# Design review: a minibinder against an Aliidiomarina DUF2383 protein

A tryptophan is the most distinctive residue of this site on the DUF2383 domain-containing protein from Aliidiomarina. It lies on a largely helical surface that mixes hydrophobic and charged side chains. All structures and changes in binding described here came from a computational model, not from experiment.

Target sequence: MPLNDIYALSKAGCNFYRFATHHVDDYNIRRIFQQRFEIHQQLQDVVTQYGSHSHPDSNKEDRIQACSDWFETAQRSIQAFDNFIFLDLLEAQERLTLDILKRDVKKAGDEQLSHCLAQLAAYLQISRDQLAALKEQYRVQHQLSPSAS

Starting binder: SDEEEEAKEALMVLLKRRLNQLFEIMEEFAKEEKSLPPSERRRVRKVLRKLEKKYREYQKKADKVSELQ

The 69-residue binder laid its first helix along target W70, T73, F81 and L89, while its second helix met target I85, D88 and L89. Every mutation was made in the binder, and each design was compared with the baseline, the best design up to that point.

Design 1. L11->V shortened a first-helix leucine that rested on target F81 and I85. The result was a predicted loss, with no reliable binding pose. Valine branches close to the backbone and may have fitted this helical position badly.

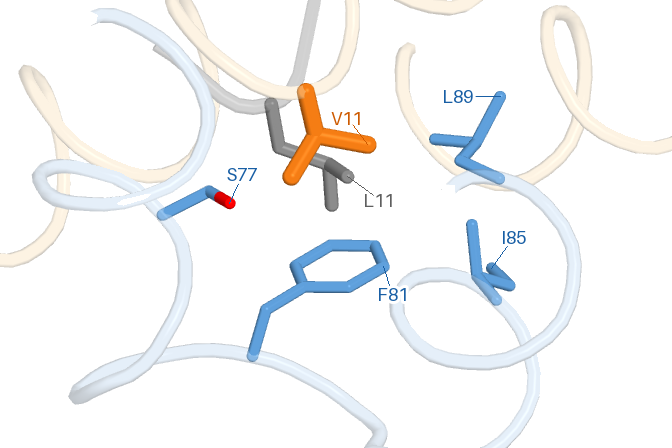
L11->V near target F81 and I85, with the old side chain gray, the new one orange and target residues blue. These views use one predicted model apiece and draw its polar contacts as dashes; a bond that most other predictions lack is treated as absent in the text.

Design 2. V13->P replaced a first-helix valine lying against target T73. The variant was predicted to bind worse and could not be placed with confidence. Proline lacks a backbone amide hydrogen, so it probably disturbed the helix.

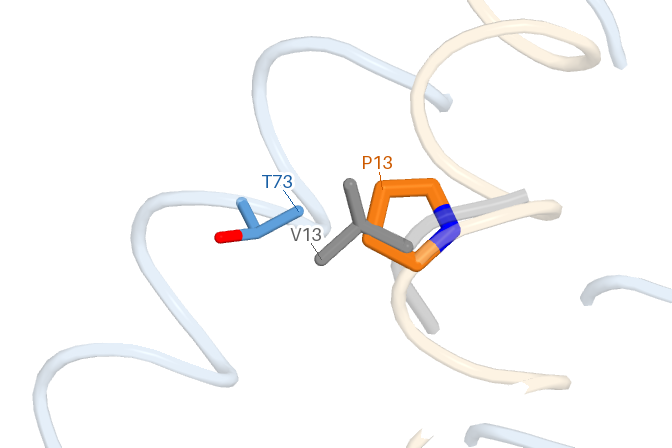
V13->P beside target T73, overlaid on the baseline pose.

Design 3. A7->K + V13->E + L48->I + K61->I changed both helices. A7 had touched target A80, V13 target T73, and K61 target I85 while pairing with D88; L48 had no steady partner. The set was predicted to be deleterious, and its pose was uncertain. Charges at small nonpolar contacts may have been responsible.

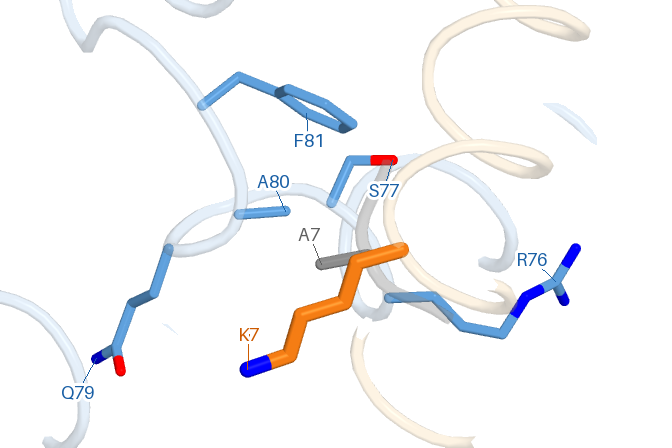
A7->K near target Q79 and A80.

Design 4. R17->I + K61->V exchanged basic residues for branched hydrophobic ones. R17 had lain on target W70 and hydrogen-bonded to the A66 backbone, while K61 had contacted target I85 and D88. This brought a large predicted gain and became the baseline. I17 stayed on W70 and V61 on I85, binder K54 took over the D88 salt bridge, and binder L14 reached target F86. Compact nonpolar groups probably suited these hydrophobic partners, though neither mutation was tested alone.

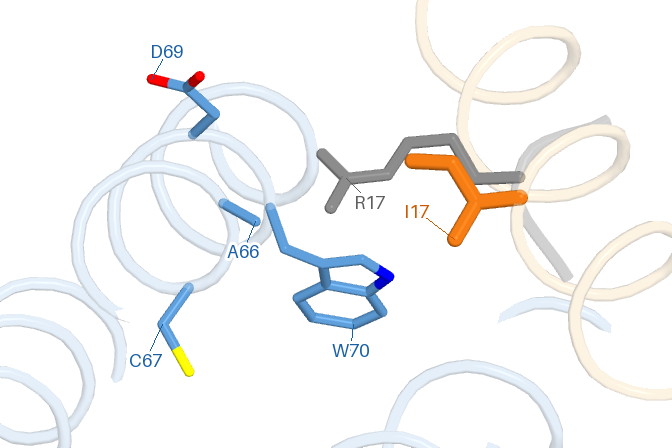
R17->I beside target A66 and W70.

Design 5. In E6->D + I17->Y + Q21->L + K54->G, the outgoing E6 and K54 had formed salt bridges with target R76 and D88. I17 had covered target W70, and Q21 had grazed L96. The design was a much poorer predicted binder, without a dependable pose. A bulky ring against W70 or a helix-loosening glycine could have contributed.

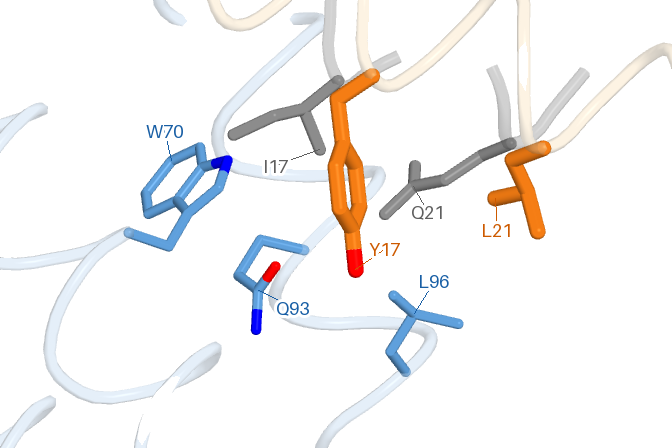
I17->Y + Q21->L near target W70 and L96, overlaid on the baseline pose.

Design 6. L11->N + L15->Y + R18->E + K54->V altered residues around target L89. L11 had brushed it and S77, L15 had leaned on it, R18 had spanned it and A92, and K54 had paired with neighboring D88. A large predicted loss followed, and no pose was convincing. More polar groups may have matched this hydrophobic patch poorly.

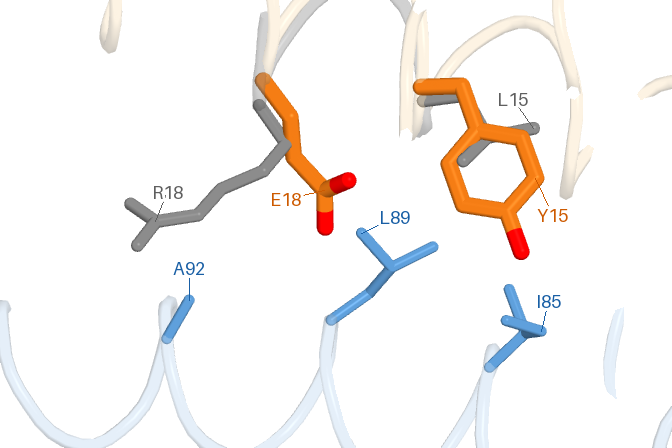
R18->E + L15->Y near target L89 and A92, overlaid on the baseline pose.

Design 7. A7->V + L14->H + L15->Q + I17->V ran along the first helix. L14 had nestled among target W70, T73, A74 and F86, while A7, L15 and I17 had met target S77, L89 and W70, respectively. The variant was predicted to bind far worse, with unresolved placement. Burying polar histidine and glutamine was plausibly costly.

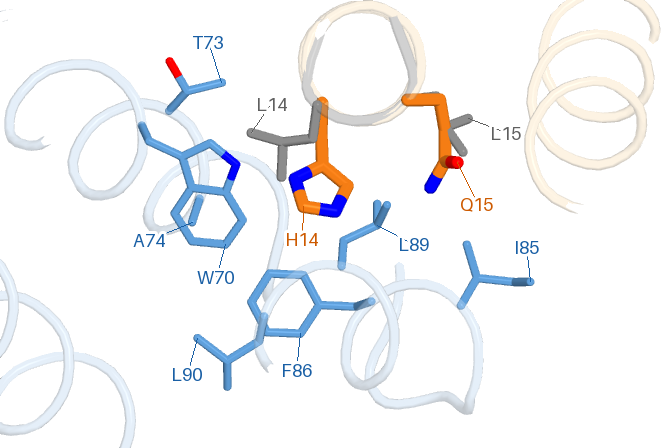
L14->H + L15->Q near target W70, F86 and L89, overlaid on the baseline pose.

Design 8. A7->W + L11->Y + L14->S + K54->T placed rings at positions that had faced target S77. It also replaced the leucine beside target W70 and the lysine paired with D88. These mutations were predicted to be strongly deleterious, leaving the pose in doubt. The rings may have crowded the interface while serine underfilled its center.

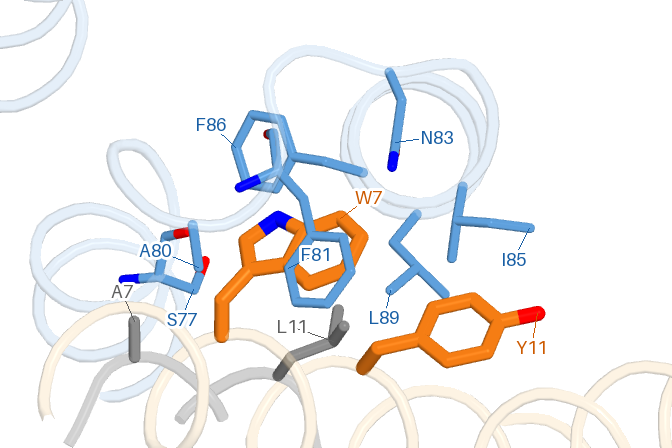
A7->W + L11->Y near target S77 and F81, overlaid on the baseline pose.

Design 9. E6->D + A7->R + L11->W + L14->D changed the partner of target R76, the residues facing S77, and the leucine beside W70. The predicted loss was large, and the model found no trustworthy pose. Burying aspartate at position 14 was a likely penalty, although the other mutations could also have mattered.

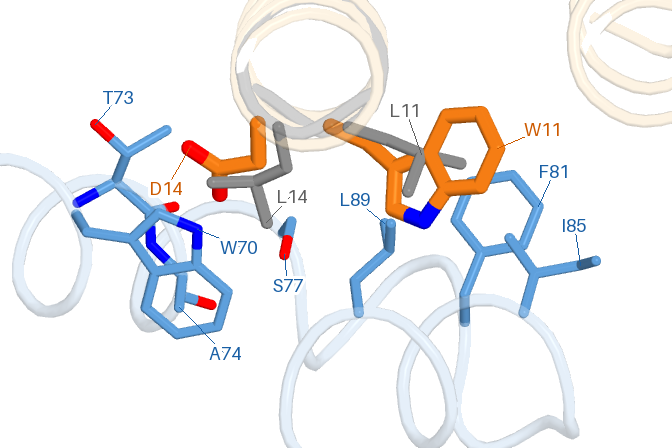
L14->D + L11->W near target W70 and F81, overlaid on the baseline pose.

Design 10. L11->A trimmed a leucine that by now only skimmed target S77 and L89. It was predicted to bind better and was carried forward. Binder A11, L14 and L15 all met target F81, while L14 left F86 and L15 left L89. Alanine probably made room for the F81 ring while supporting the helix, a combination that valine would have offered less well.

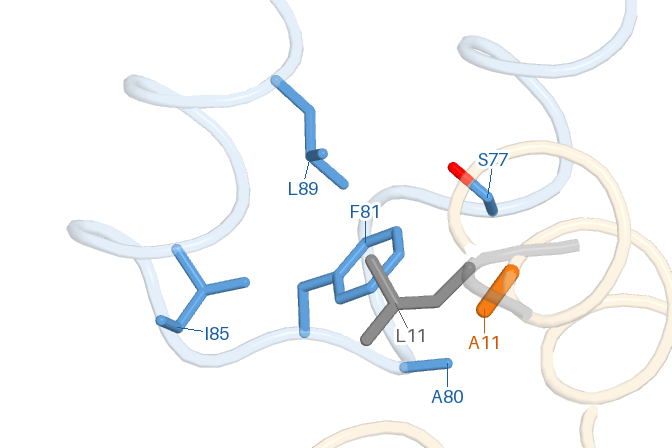
L11->A among target S77, F81 and L89.

Design 11. Y58->F removed the hydroxyl from a second-helix tyrosine resting on target I85 and L89. This variant was a far poorer predicted binder and lacked a credible pose. The known contacts did not explain the effect.

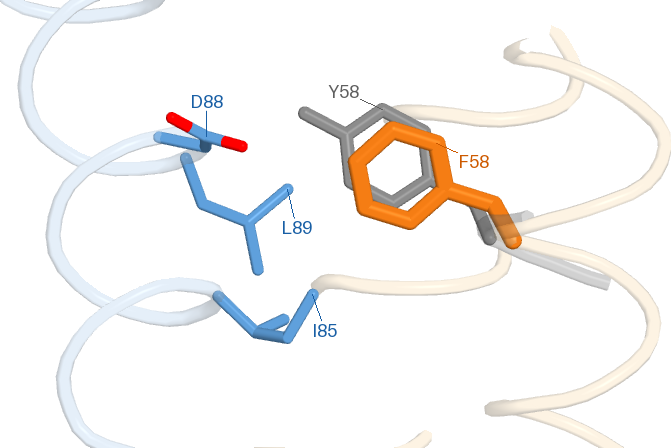
Y58->F near target I85, D88 and L89, overlaid on the baseline pose.

Design 12. E3->D + A7->V + K8->N + A10->V reworked the start of the first helix. E3 and K8 had lightly touched target Q79 and A80, A7 had sat on Q79, and A10 on T73, R76 and S77. The outcome was a large predicted loss with an uncertain pose. Valines may have been too bulky here, and all the replacements were weaker helix formers.

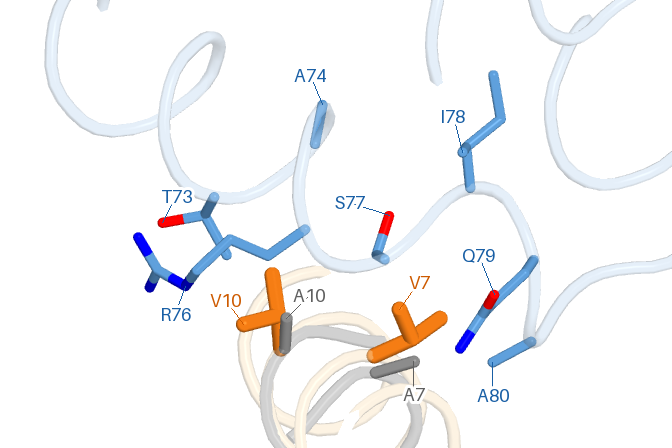
A10->V + A7->V near target R76, S77 and Q79, overlaid on the baseline pose.

Design 13. L14->I + I25->E + L36->A + E57->F included the central leucine, which had contacted target W70, T73, A74 and F81. E57 had lain on target I85 near the like-charged D88; I25 and loop residue L36 had no steady partners. The combination was predicted to be beneficial and became the baseline. I14 added target L89 to its contacts, E25 paired with target R95, and F57 stayed on I85, while A36 remained unengaged and binder K54 lost its salt bridge. Better packing and better charge matching were both plausible causes.

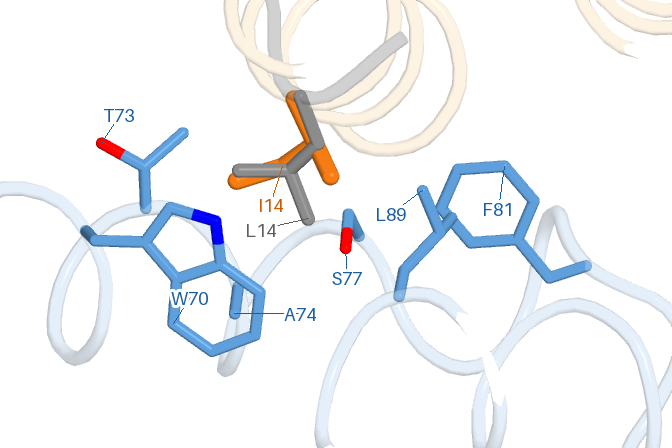
L14->I among target W70, T73, F81 and L89.

Design 14. A7->Y + K8->I + A11->W + R18->L replaced alanines on target Q79 and F81, a lysine grazing A80, and an arginine on L89 and A92 near the like-charged R95. The design was predicted to bind much worse. Its pose shifted: W11 met target N83 and I85, L18 met A92 and Q93, and Y7 and I8 had no steady partners. Binder I14 and L15 lost F81, A10 lost R76, and Y58 gained A92. The large rings probably displaced the first helix.

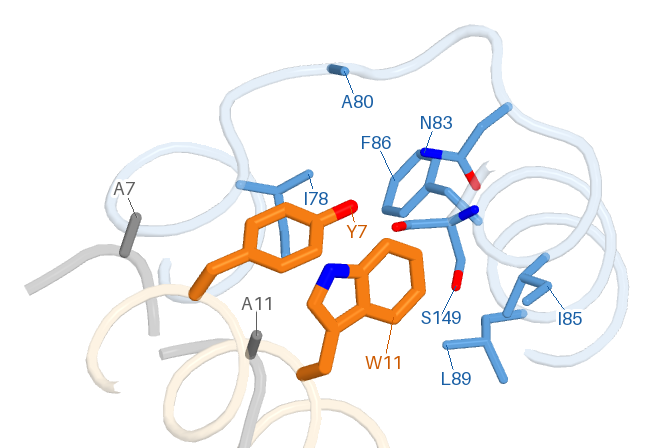
A11->W + A7->Y near target A80, N83 and I85.

Design 15. E4->R + K8->L + A10->M + I17->L changed light contacts with target Q79 and A80, the alanine against R76 and S77, and the isoleucine on W70. It was predicted to be highly deleterious, and no pose was secure. Methionine may have been too long for the close approach at position 10.

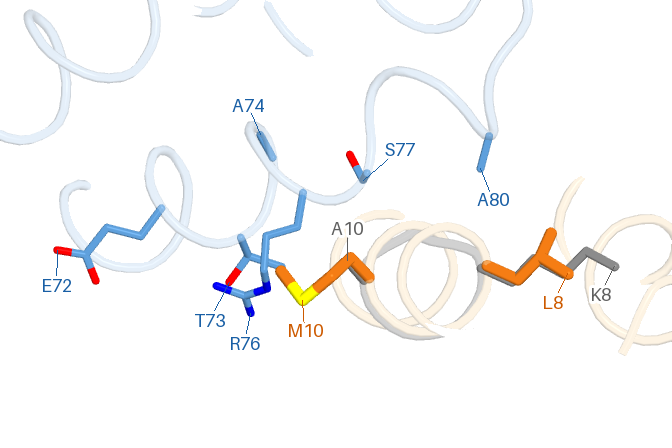
A10->M + K8->L near target R76, S77 and A80, overlaid on the baseline pose.

Design 16. E3->A + V13->I + I14->V + Q21->K included shortening the central isoleucine between target W70 and L89. E3 had made a backbone hydrogen bond with target Q79, V13 had touched T73, and Q21 had brushed A92 and L96. A large predicted loss resulted, with no reliable pose. Valine may have underfilled the center, and lysine may have been repelled by target R95.

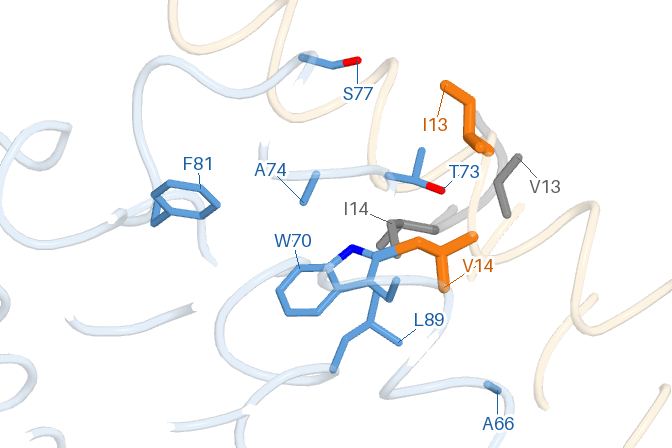
I14->V + V13->I near target W70, T73 and F81.

Design 17. R18->S + K54->E + F57->L + Y58->F involved both helices. R18 had contacted target L89 and A92 close to R95, K54 had no steady partner, and F57 and Y58 had rested on target I85 and L89. The result was a better predicted binder and was kept. S18 hydrogen-bonded to target W70, E54 paired with R95, L57 retained I85, and F58 lay across D88, L89 and A92. Binder I17 gained target A66 and D69, while I14 traded L89 for S77. Improved charge matching around R95 probably helped. Y58->F alone had given a large predicted loss, so its effect apparently depended on context or was outweighed here.

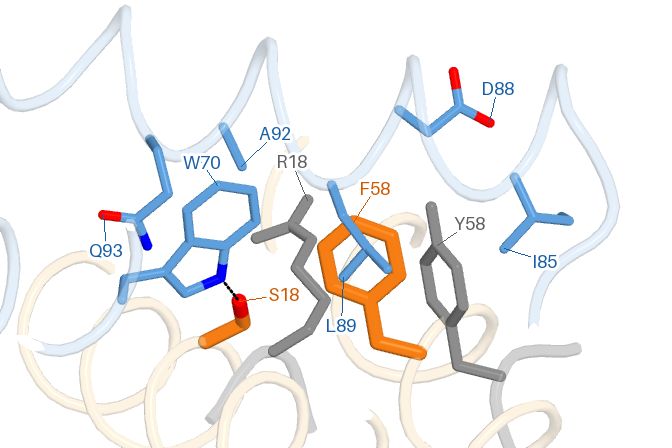
Y58->F + R18->S near target W70, L89 and A92.

Design 17 was the best overall, with a confidently modelled interface and a large predicted gain over the start. It accumulated the mutations of designs 4, 10, 13 and 17.

Final binder: SDEEEEAKEAAMVILKISLNQLFEEMEEFAKEEKSAPPSERRRVRKVLRKLEKEYRLFQKVADKVSELQ

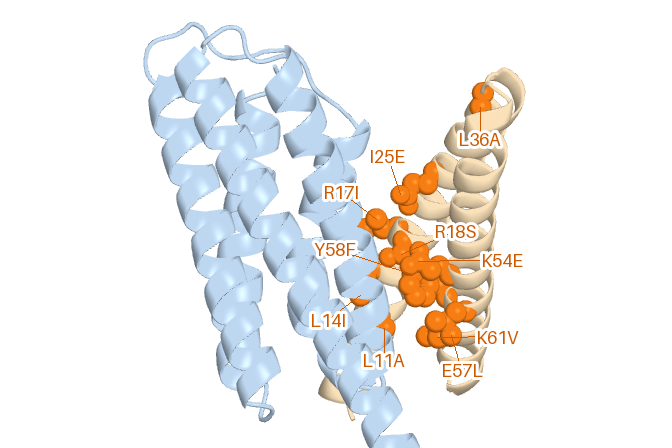
The final complex, with the target pale blue, the binder pale orange and side chains differing from the start as orange spheres.

The predictions favored a compact hydrophobic face, with binder I14 between target W70 and F81, I17 on W70, and L15 against F81 and L89. They favored alanine at binder positions 7, 10 and 11, where the helix approached target R76 to F81. On the second helix, nonpolar L57, F58 and V61 covered target I85 and L89. At the rim, the favored design offered serine at 18 to target W70 and glutamates at 25 and 54 to target R95.

The predictions argued against proline in the first helix, bulk at the alanine positions, and polar or shorter side chains at 14. Only the preference for A11 was isolated as a predicted gain; most other preferences were inferred from grouped mutations.